# Designing a minibinder against BamA

The target is outer membrane protein assembly factor BamA from Phascolarctobacterium succinatutens.

Target sequence: MQQHPNYLDENFGLTNSVTLMRVFDSRDNVFNPTEGQRFALSAEFAGKAFGGEFDFNKYTAESRHYLKVGRSQVVALRATMGYAEGHMPENGKFSVGGSDTLRGYEDEQFKGDKMIAATAEYRFPISNKIQGVVFSDIGKAWDGDHYKLNDLEASAGVGVRVTTPIGPIRIDYAQGSEGGKTHFSFGGQF

Starting binder sequence: SHRLRIFIAIDLDSGLIAVVVVVDDEDNVVPEDDVIDNIDDYLARNHPSGDRTGDYDYDILIFDF

Structure prediction before any mutation:
């Protein structure tokens, strides 16, 4: 008949912040890019001055490049770097792992106040509504003072993109250091 | 509980301003990347043509409560 105490507040992620982002975009298309580039820099400032419980600064830089190759194929490249300082809640840390950052690894498998992630994809049409991809991902996240570039995780894999009336579906199989993993995702690719 | 995010996007060439308000709850969180993709698309479609490059520079302010 013993009861655990009732906790009224499990408010782990109360973070009030302001972010400034500067974007340069020369892509031919946002949702199906075949050429061009996108650069984005962001700075997030969180603190008790904004009514939150955590004081931190969080910075991100991202570069995307798209190259037409052959008749209908595209090479898509993305690199992201994250740096943070201060005291972040766990849900505010950078995360690497999963279908959007490092395939072949668990969702949010690596978390920290620093991150690097990069992807190379070769995209080719299979049919009118189906695109094939071959890809490699590399990255990790860390806590601490330094990036650990000799401690990066990598994966390679294949996948398909299926255009449906309700949006795109992505199915990826990737082999990472701990074995293979299949990812199912709803939504567009980078 | 609810989470409120306000995105204010400013096209640096034209001064075009887009405002997006997102209210998330515990079960329905709109990914930030999806919001930003739609902002990117809106600004690209509505950018006044007056530069032969077609390049876009813009700022996005995000207030997260």
């Amino acid at each position: 008949m013993q009861q655990h105490p009732n906790y009224l507040d499990e408010n782990f992620g109360l973070t009030n912040s302001v972010t400034l982002m500067r974007v340069f975009d020369s892509r031919d298309n946002v949702f199906n890019p075949t050429e061009g580039q996108r650069f984005a820099l962001s700075a997030e400032f969180a603190g008790k001055a904004f009514g939150g419980e955590f004081d931190f600064n969080k910075y991100t830089a991202e570069s995307r490049h798209y190259l037409k190759v052959g008749r209908s194929q595209v090479v898509a490249l993305r690199a992201t770097m994250g740096y943070a300082e201060g005291h972040m809640p766990e849900n505010g840390k950078f995360s690497v792992g999963g279908s959007d950052t490092l395939r072949g690894y668990e969702d949010e498998q690596f978390k920290g106040d620093k991150m690097i992630a990069a992807t190379a994809e070769y995209r080719f049409p299979i049919s009118n509504k189906i695109q094939g991809v071959v890809f490699s991902d590399i990255g990790k996240a860390w806590d601490g003072d330094h990036y650990k570039l000799n401690d990066l995780e990598a994966s390679a894999g294949v996948g398909v993109r299926v255009t449906t009336p309700i949006g795109p579906i992505r199915i990826d199989y990737a082999q990472g250091s701990e074995g293979g993993k299949t990812h199912f995702s709803f939504g567009g690719q980078f | 509980s609810h989470r409120l995010r306000i995105f204010i996007a400013i096209d640096l060439d034209s001064g075009l301003i887009a405002v997006v308000v997102v209210v998330d709850d515990e079960d329905n969180v709109v990914p930030e990347d999806d919001v930003i993709d739609n902002i990117d698309d809106y600004l690209a479609r509505n950018h006044p043509s007056g530069d032969r490059t077609g390049d876009y520079d813009y700022d996005i302010l995000i207030f997260d409560f």

Every structure and outcome here comes from computer prediction, and nothing has been measured in a laboratory.

## 1. Leu61 to Lys and Ile62 to Val

What happens when the binder's Leu61 becomes Lys and its Ile62 becomes Val? Computed binding goes down sharply, so the starting design remains the parent sequence.

Both residues lie in the binder's third strand, which pairs with a target strand. Leu61 rests against target Leu20, while Ile62 touches target Thr19 and hydrogen-bonds to it, backbone to backbone. Neither replacement keeps a stable contact, and the binder docks differently. A charged lysine plausibly suits a hydrophobic neighbor poorly, but the two mutations cannot be judged separately.

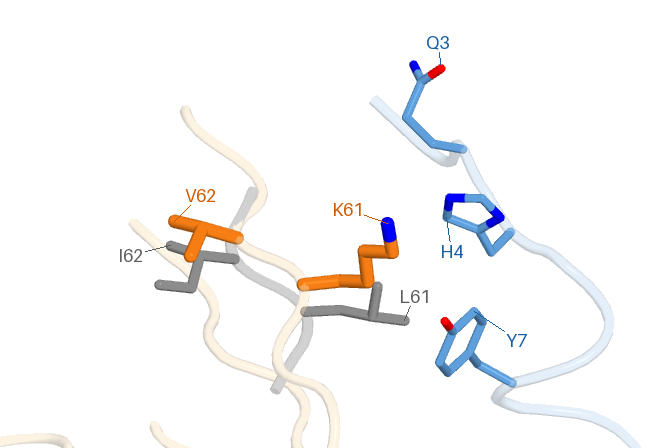
Leu61 to Lys and Ile62 to Val are overlaid on the parent near target Gln3, His4 and Tyr7, with old side chains gray, new ones orange and target residues blue. Each close-up shows one of several predicted models, with close polar atoms joined by dashes; the text counts only contacts that most of the models share.

## 2. Tyr58 to Phe

Does it matter if binder Tyr58 loses its hydroxyl and becomes Phe? The mutation is predicted to be helpful, and this variant becomes the parent sequence.

Either ring lies against target Val23, and the backbone hydrogen bond to that residue persists. Elsewhere, binder Asp40 loses a salt bridge to target Arg38, and binder Ile60 stops packing against target Met21. The contacts do not explain the gain, though a less polar ring may suit the valine.

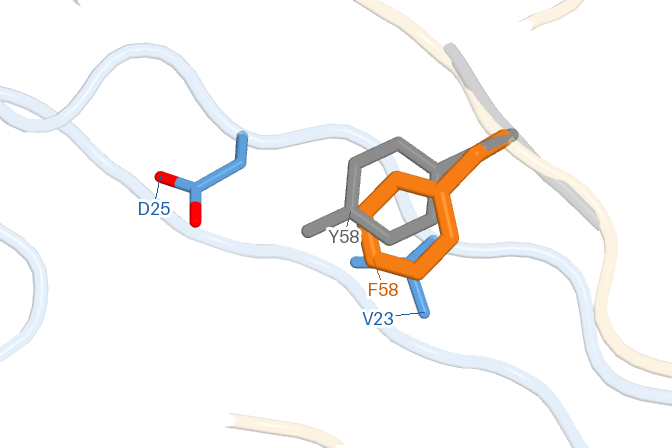
Tyr58 to Phe is shown with target Val23 and Asp25.

## 3. Asp64 to Asn

What about changing Asp64 to Asn, near the binder's C-terminus? This is predicted to be harmless, with no real gain, and is not kept.

Asp64 sits near the like charge of target Glu44. Asparagine removes that pairing and preserves the backbone hydrogen bond to target Ser17. Binder Ile60 regains target Met21, while binder Leu12 loses target Arg22. Any repulsion at this end of the strand seems to cost little.

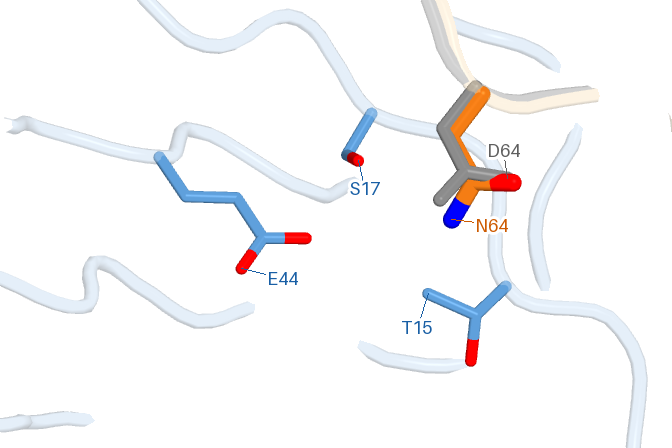
Asp64 to Asn is shown with target Thr15, Ser17 and Glu44.

## 4. Asp40 to Ile and Asp64 to Asn

How does Asp40 to Ile, in the binder's first helix, fare together with Asp64 to Asn? Computed binding stays about level, and the parent sequence stands.

Asp40 forms a salt bridge with target Arg27 and touches Val30, but also lies near the negative Asp25. Isoleucine gives up both the attraction and the repulsion, and packs against Asp25. Binder Asp33 now pairs with target Arg38 and Arg64, though close to Glu62, and binder Asp37 leaves target Phe31. Asn64 behaves as before. The gains and losses may simply cancel.

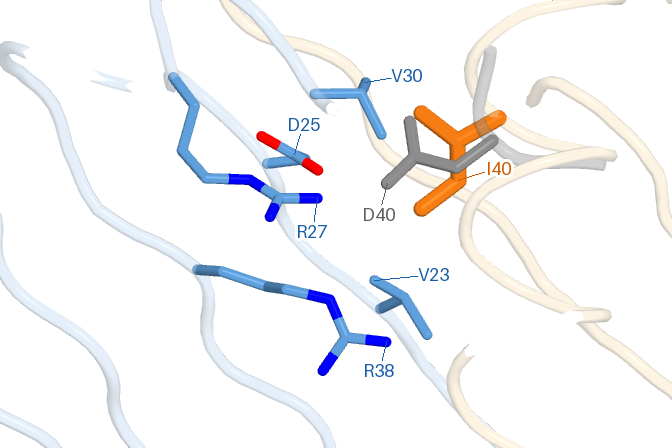
Asp40 to Ile is shown with target Val23, Asp25, Arg27, Val30 and Arg38.

## 5. Asp59 to Ile

What does Asp59 to Ile do in the binder's third strand? The variant is far inferior by the score and is dropped.

Asp59 lies against target Arg22 and forms a salt bridge with it. Isoleucine cannot pair with that charge, and it only grazes target Thr19 and Leu20 as the binder adopts another pose. In this parent, the salt bridge probably helps hold the strand in position.

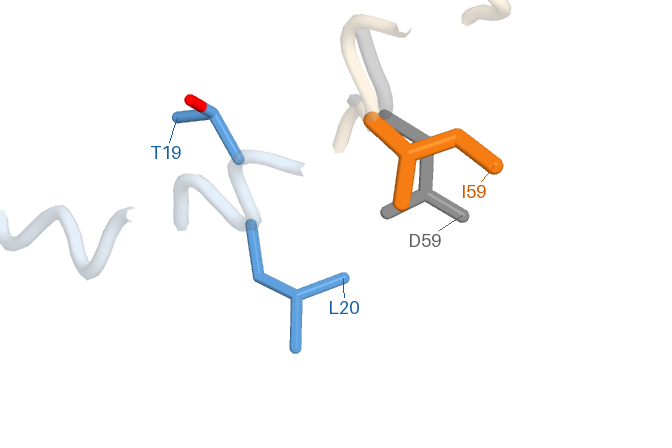
Asp59 to Ile is overlaid on the parent beside target Thr19 and Leu20.

## 6. Leu61 to Phe

How does the binder respond to Leu61 to Phe? The larger side chain is predicted to be harmless but no better, so leucine stays.

Leu61 reaches both Val18 and Leu20 of the target in this parent. Phenylalanine keeps only Leu20, and binder Asp40 recovers its salt bridge to target Arg38. This nonpolar patch appears to accept either hydrophobic shape without rewarding extra bulk.

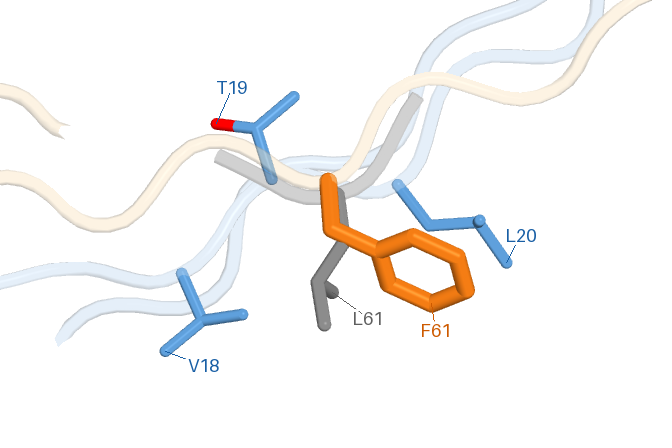
Leu61 to Phe is shown with target Val18, Thr19 and Leu20.

## 7. Asp40 to Ile and Ile62 to Thr

What if the binder's Asp40 to Ile comes with Ile62 to Thr? Computed binding goes up, and both mutations enter the parent sequence.

Ile40 trades the Arg27 salt bridge and the nearby like charge for packing against target Val23 and Asp25. Binder Asp33 again pairs with target Arg38 and Arg64. Thr62 keeps the backbone hydrogen bond to target Thr19 but no longer packs against it.

Threonine favors strands and is more polar than isoleucine, which may suit this spot. Since Ile40 brings no gain in variant 4, it is tempting to credit Thr62, but neither mutation is tested alone.

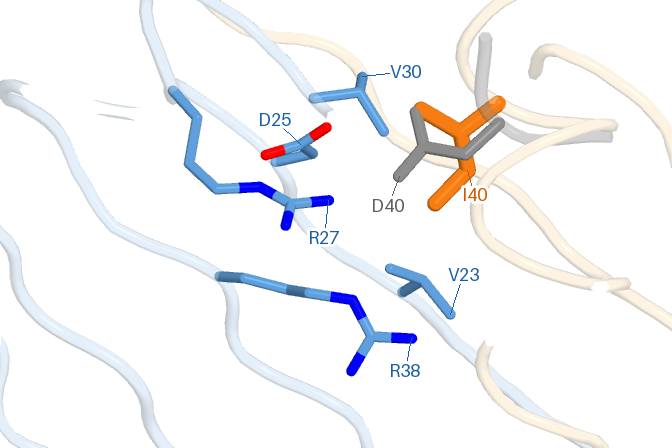
Asp40 to Ile is shown with target Val23, Asp25, Arg27, Val30 and Arg38.

## 8. Glu26 to Asp and Asp55 to Ile

What follows from Glu26 to Asp in a binder loop, combined with Asp55 to Ile in the third strand? The pair is predicted to be harmful, and neither is kept.

Position 26 has no lasting contact with the target in either form. Ile55 keeps the aspartate's contact with target Phe24 and adds Ser26. In the helix, however, binder Asp37 loses salt bridges to target Arg38 and Arg64, and binder Asn38 loses target Phe31. Those losses may outweigh a new contact between binder Ile40 and target Val30.

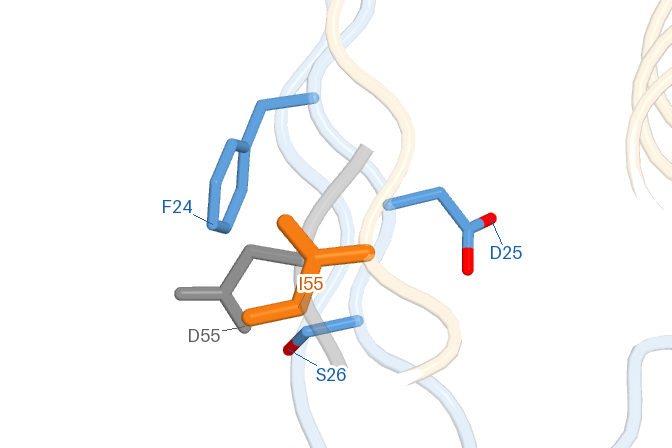
Asp55 to Ile is shown with target Phe24, Asp25 and Ser26.

## 9. Glu26 to Asp

What does the binder's Glu26 to Asp do by itself? Computed binding goes down, leaving the parent sequence unchanged.

The residue still makes no regular contact with the target, yet the helix shows the same changes as in variant 8. This mutation is therefore enough to produce them without Ile55. The shorter side chain may alter the loop ahead of the helix, an indirect effect that the contacts cannot confirm.

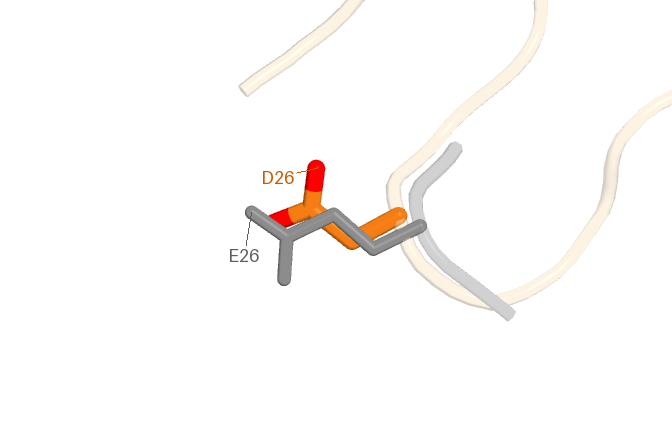
Glu26 to Asp is shown with no target residue near enough to draw.

## 10. Asp59 to Ile

How does Asp59 to Ile fare now that the binder carries Ile40 and Thr62? It is predicted to be very harmful and is discarded.

The salt bridge to target Arg22 disappears, and Ile59 settles against target Leu20. The binder shifts, with its Gly54 now hydrogen-bonding to the backbone of target Asp25. Binder Leu12 also loses Arg22, and binder Asp33 loses both its salt bridges. Leaving Arg22 without its partners again looks costly.

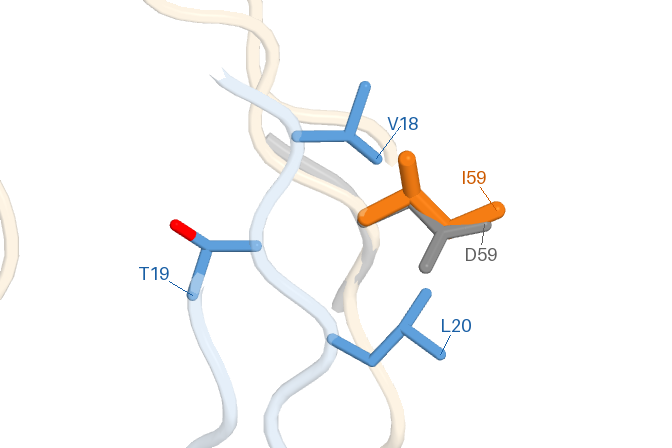
Asp59 to Ile is overlaid on the parent beside target Val18, Thr19 and Leu20.

## 11. Asp55 to Ile and Asp59 to Ile

What happens if the binder takes both Asp55 to Ile and Asp59 to Ile? The variant is inferior by the score, so the parent sequence is retained.

The strand slides, bringing binder Gly54 opposite target Asp25 and binder Tyr56 opposite target Val23. Ile59 again exchanges the Arg22 salt bridge for contact with target Leu20, while Ile55 packs against target Arg22 and Phe24. That packing may be why the decline is milder than with Ile59 alone.

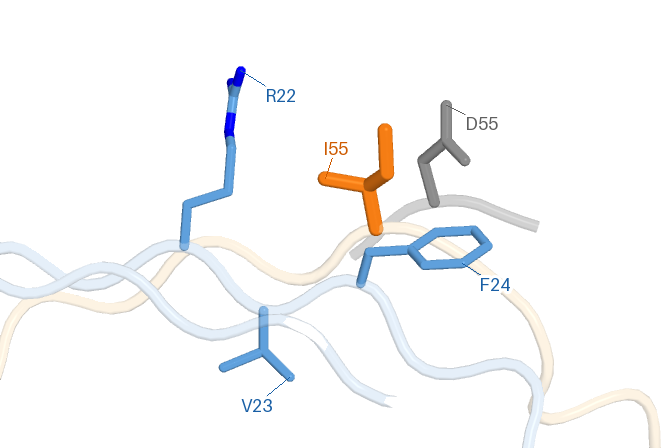
Asp55 to Ile is overlaid on the parent beside target Arg22, Val23 and Phe24.

## 12. Ile60 to His

What comes of Ile60 to His, midway along the binder's third strand? This variant is superior by the score and becomes the parent sequence.

Ile60 packs against target Met21 and hydrogen-bonds to its backbone. His60 makes the same kinds of contact with Thr19, because the strand pairing has slipped by two residues. Binder Gly54 takes over target Asp25 from Tyr56, Phe58 moves opposite target Met21, and binder Thr53 meets target Phe24 and Ser26.

A polar histidine may prefer threonine to methionine and so favor this alignment. Sliding alone is unlikely to explain the gain, since variants 10 and 11 shift similarly.

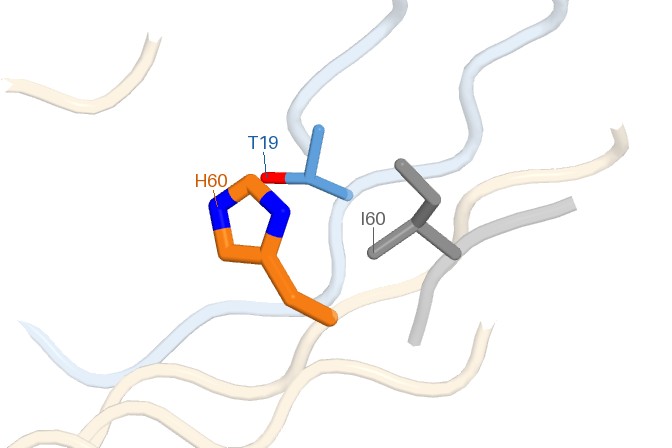
Ile60 to His is overlaid on the parent beside target Thr19.

## 13. Asp55 to Ile and Asp59 to Ile

With His60 in the binder, what do Asp55 to Ile and Asp59 to Ile do? Computed binding goes up, and both are carried forward.

In this parent, Asp59 lies by target Leu20 and has no salt bridge to lose. Its replacement only brushes target Val18, Thr19 and Leu20. Asp55 is the one paired with target Arg22, and when Ile55 packs against that arginine instead, binder Asp57 takes over the salt bridge.

The likely difference from variant 11 is that Arg22 keeps an acidic partner while a charge leaves a largely nonpolar patch. Neither mutation can be credited separately.

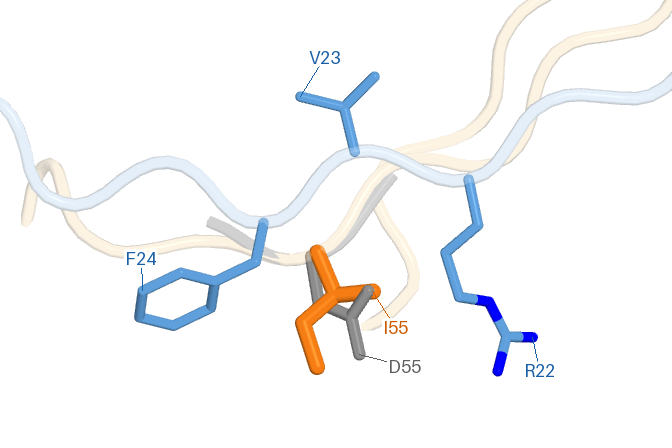
Asp55 to Ile is shown with target Arg22, Val23 and Phe24.

## 14. Phe63 to Tyr

Does adding a hydroxyl, through Phe63 to Tyr in the binder, make a difference? It is predicted to be harmless, without benefit, and is not adopted.

Both rings rest against target Asn16. The hydroxyl gains no hydrogen bond to the target, which fits the unchanged result.

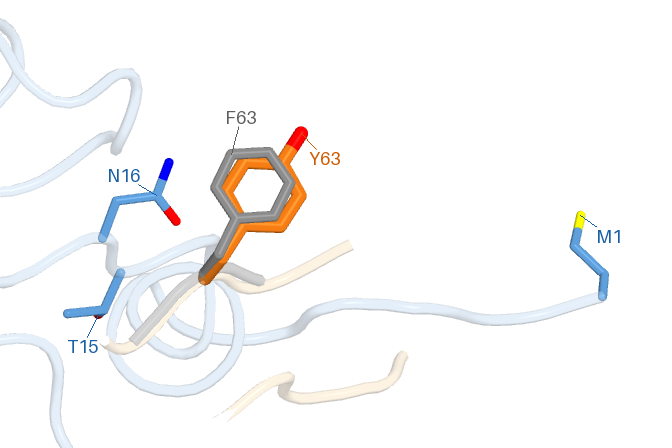
Phe63 to Tyr is shown with target Met1, Thr15 and Asn16.

## 15. Phe58 to Leu and Leu61 to Glu

What is the effect of Phe58 to Leu together with Leu61 to Glu in the binder? Computed binding goes down steeply, and the parent sequence stays.

In the parent, Phe58 covers target Met21 and Val23 and hydrogen-bonds to the Met21 backbone, while Leu61 packs against target Val18. The variant cannot be placed reliably, so its contacts are unknown. A smaller side chain at 58, a charge at 61, or both could be responsible.

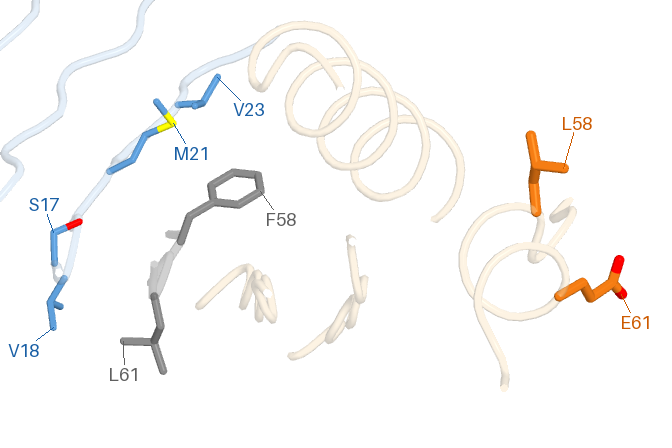
Phe58 to Leu and Leu61 to Glu are laid onto the parent's pose beside target Ser17, Val18, Met21 and Val23.

## What the predictions favor

The best design is variant 13, which is far superior to the start by the score and has a confidently predicted interface. It carries Asp40 to Ile, Asp55 to Ile, Tyr58 to Phe, Asp59 to Ile, Ile60 to His and Ile62 to Thr.

Final binder sequence: SHRLRIFIAIDLDSGLIAVVVVVDDEDNVVPEDDVIDNIIDYLARNHPSGDRTGIYDFIHLTFDF

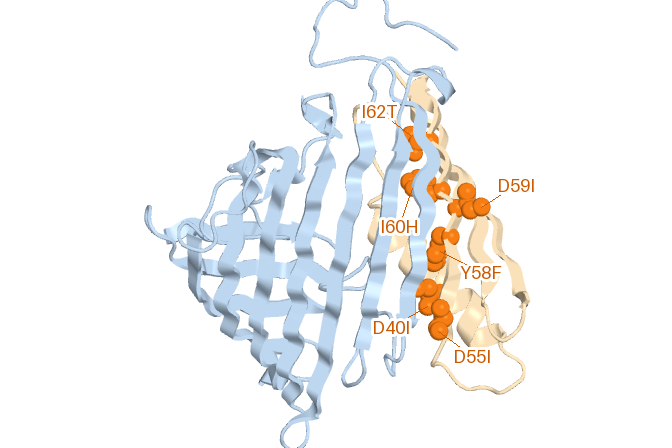
The final complex shows the target in pale blue and the binder in pale orange, with side chains that differ from the start as orange spheres.

The predictions favor a binder strand whose even-numbered residues from 54 to 64 hydrogen-bond to the target backbone from Asp25 down to Thr15. Along it, they favor Phe58 over target Met21 and Val23, His60 by Thr19, and a hydrophobic residue at 61 by Val18. Target Arg22 appears to want an acidic partner, here binder Asp57, with Ile55 alongside.

The binder's helix supplies the other main contacts. Its Asp33 and Asp37 meet target Arg38 and Arg64, with Asp37 also reaching Arg27. Its hydrophobic Ile36 and Ile40 cover target Met21 and Val23, and its Asn38 and Asp41 touch target Phe31.

The predictions argue against leaving target Arg22 unpaired and against shortening binder Glu26 to Asp. A charge at binder position 61 also looks risky, although it is only tried alongside other mutations. Above all, check the strand alignment before choosing a side chain, because the same mutations can lower computed binding in one parent and raise it in another.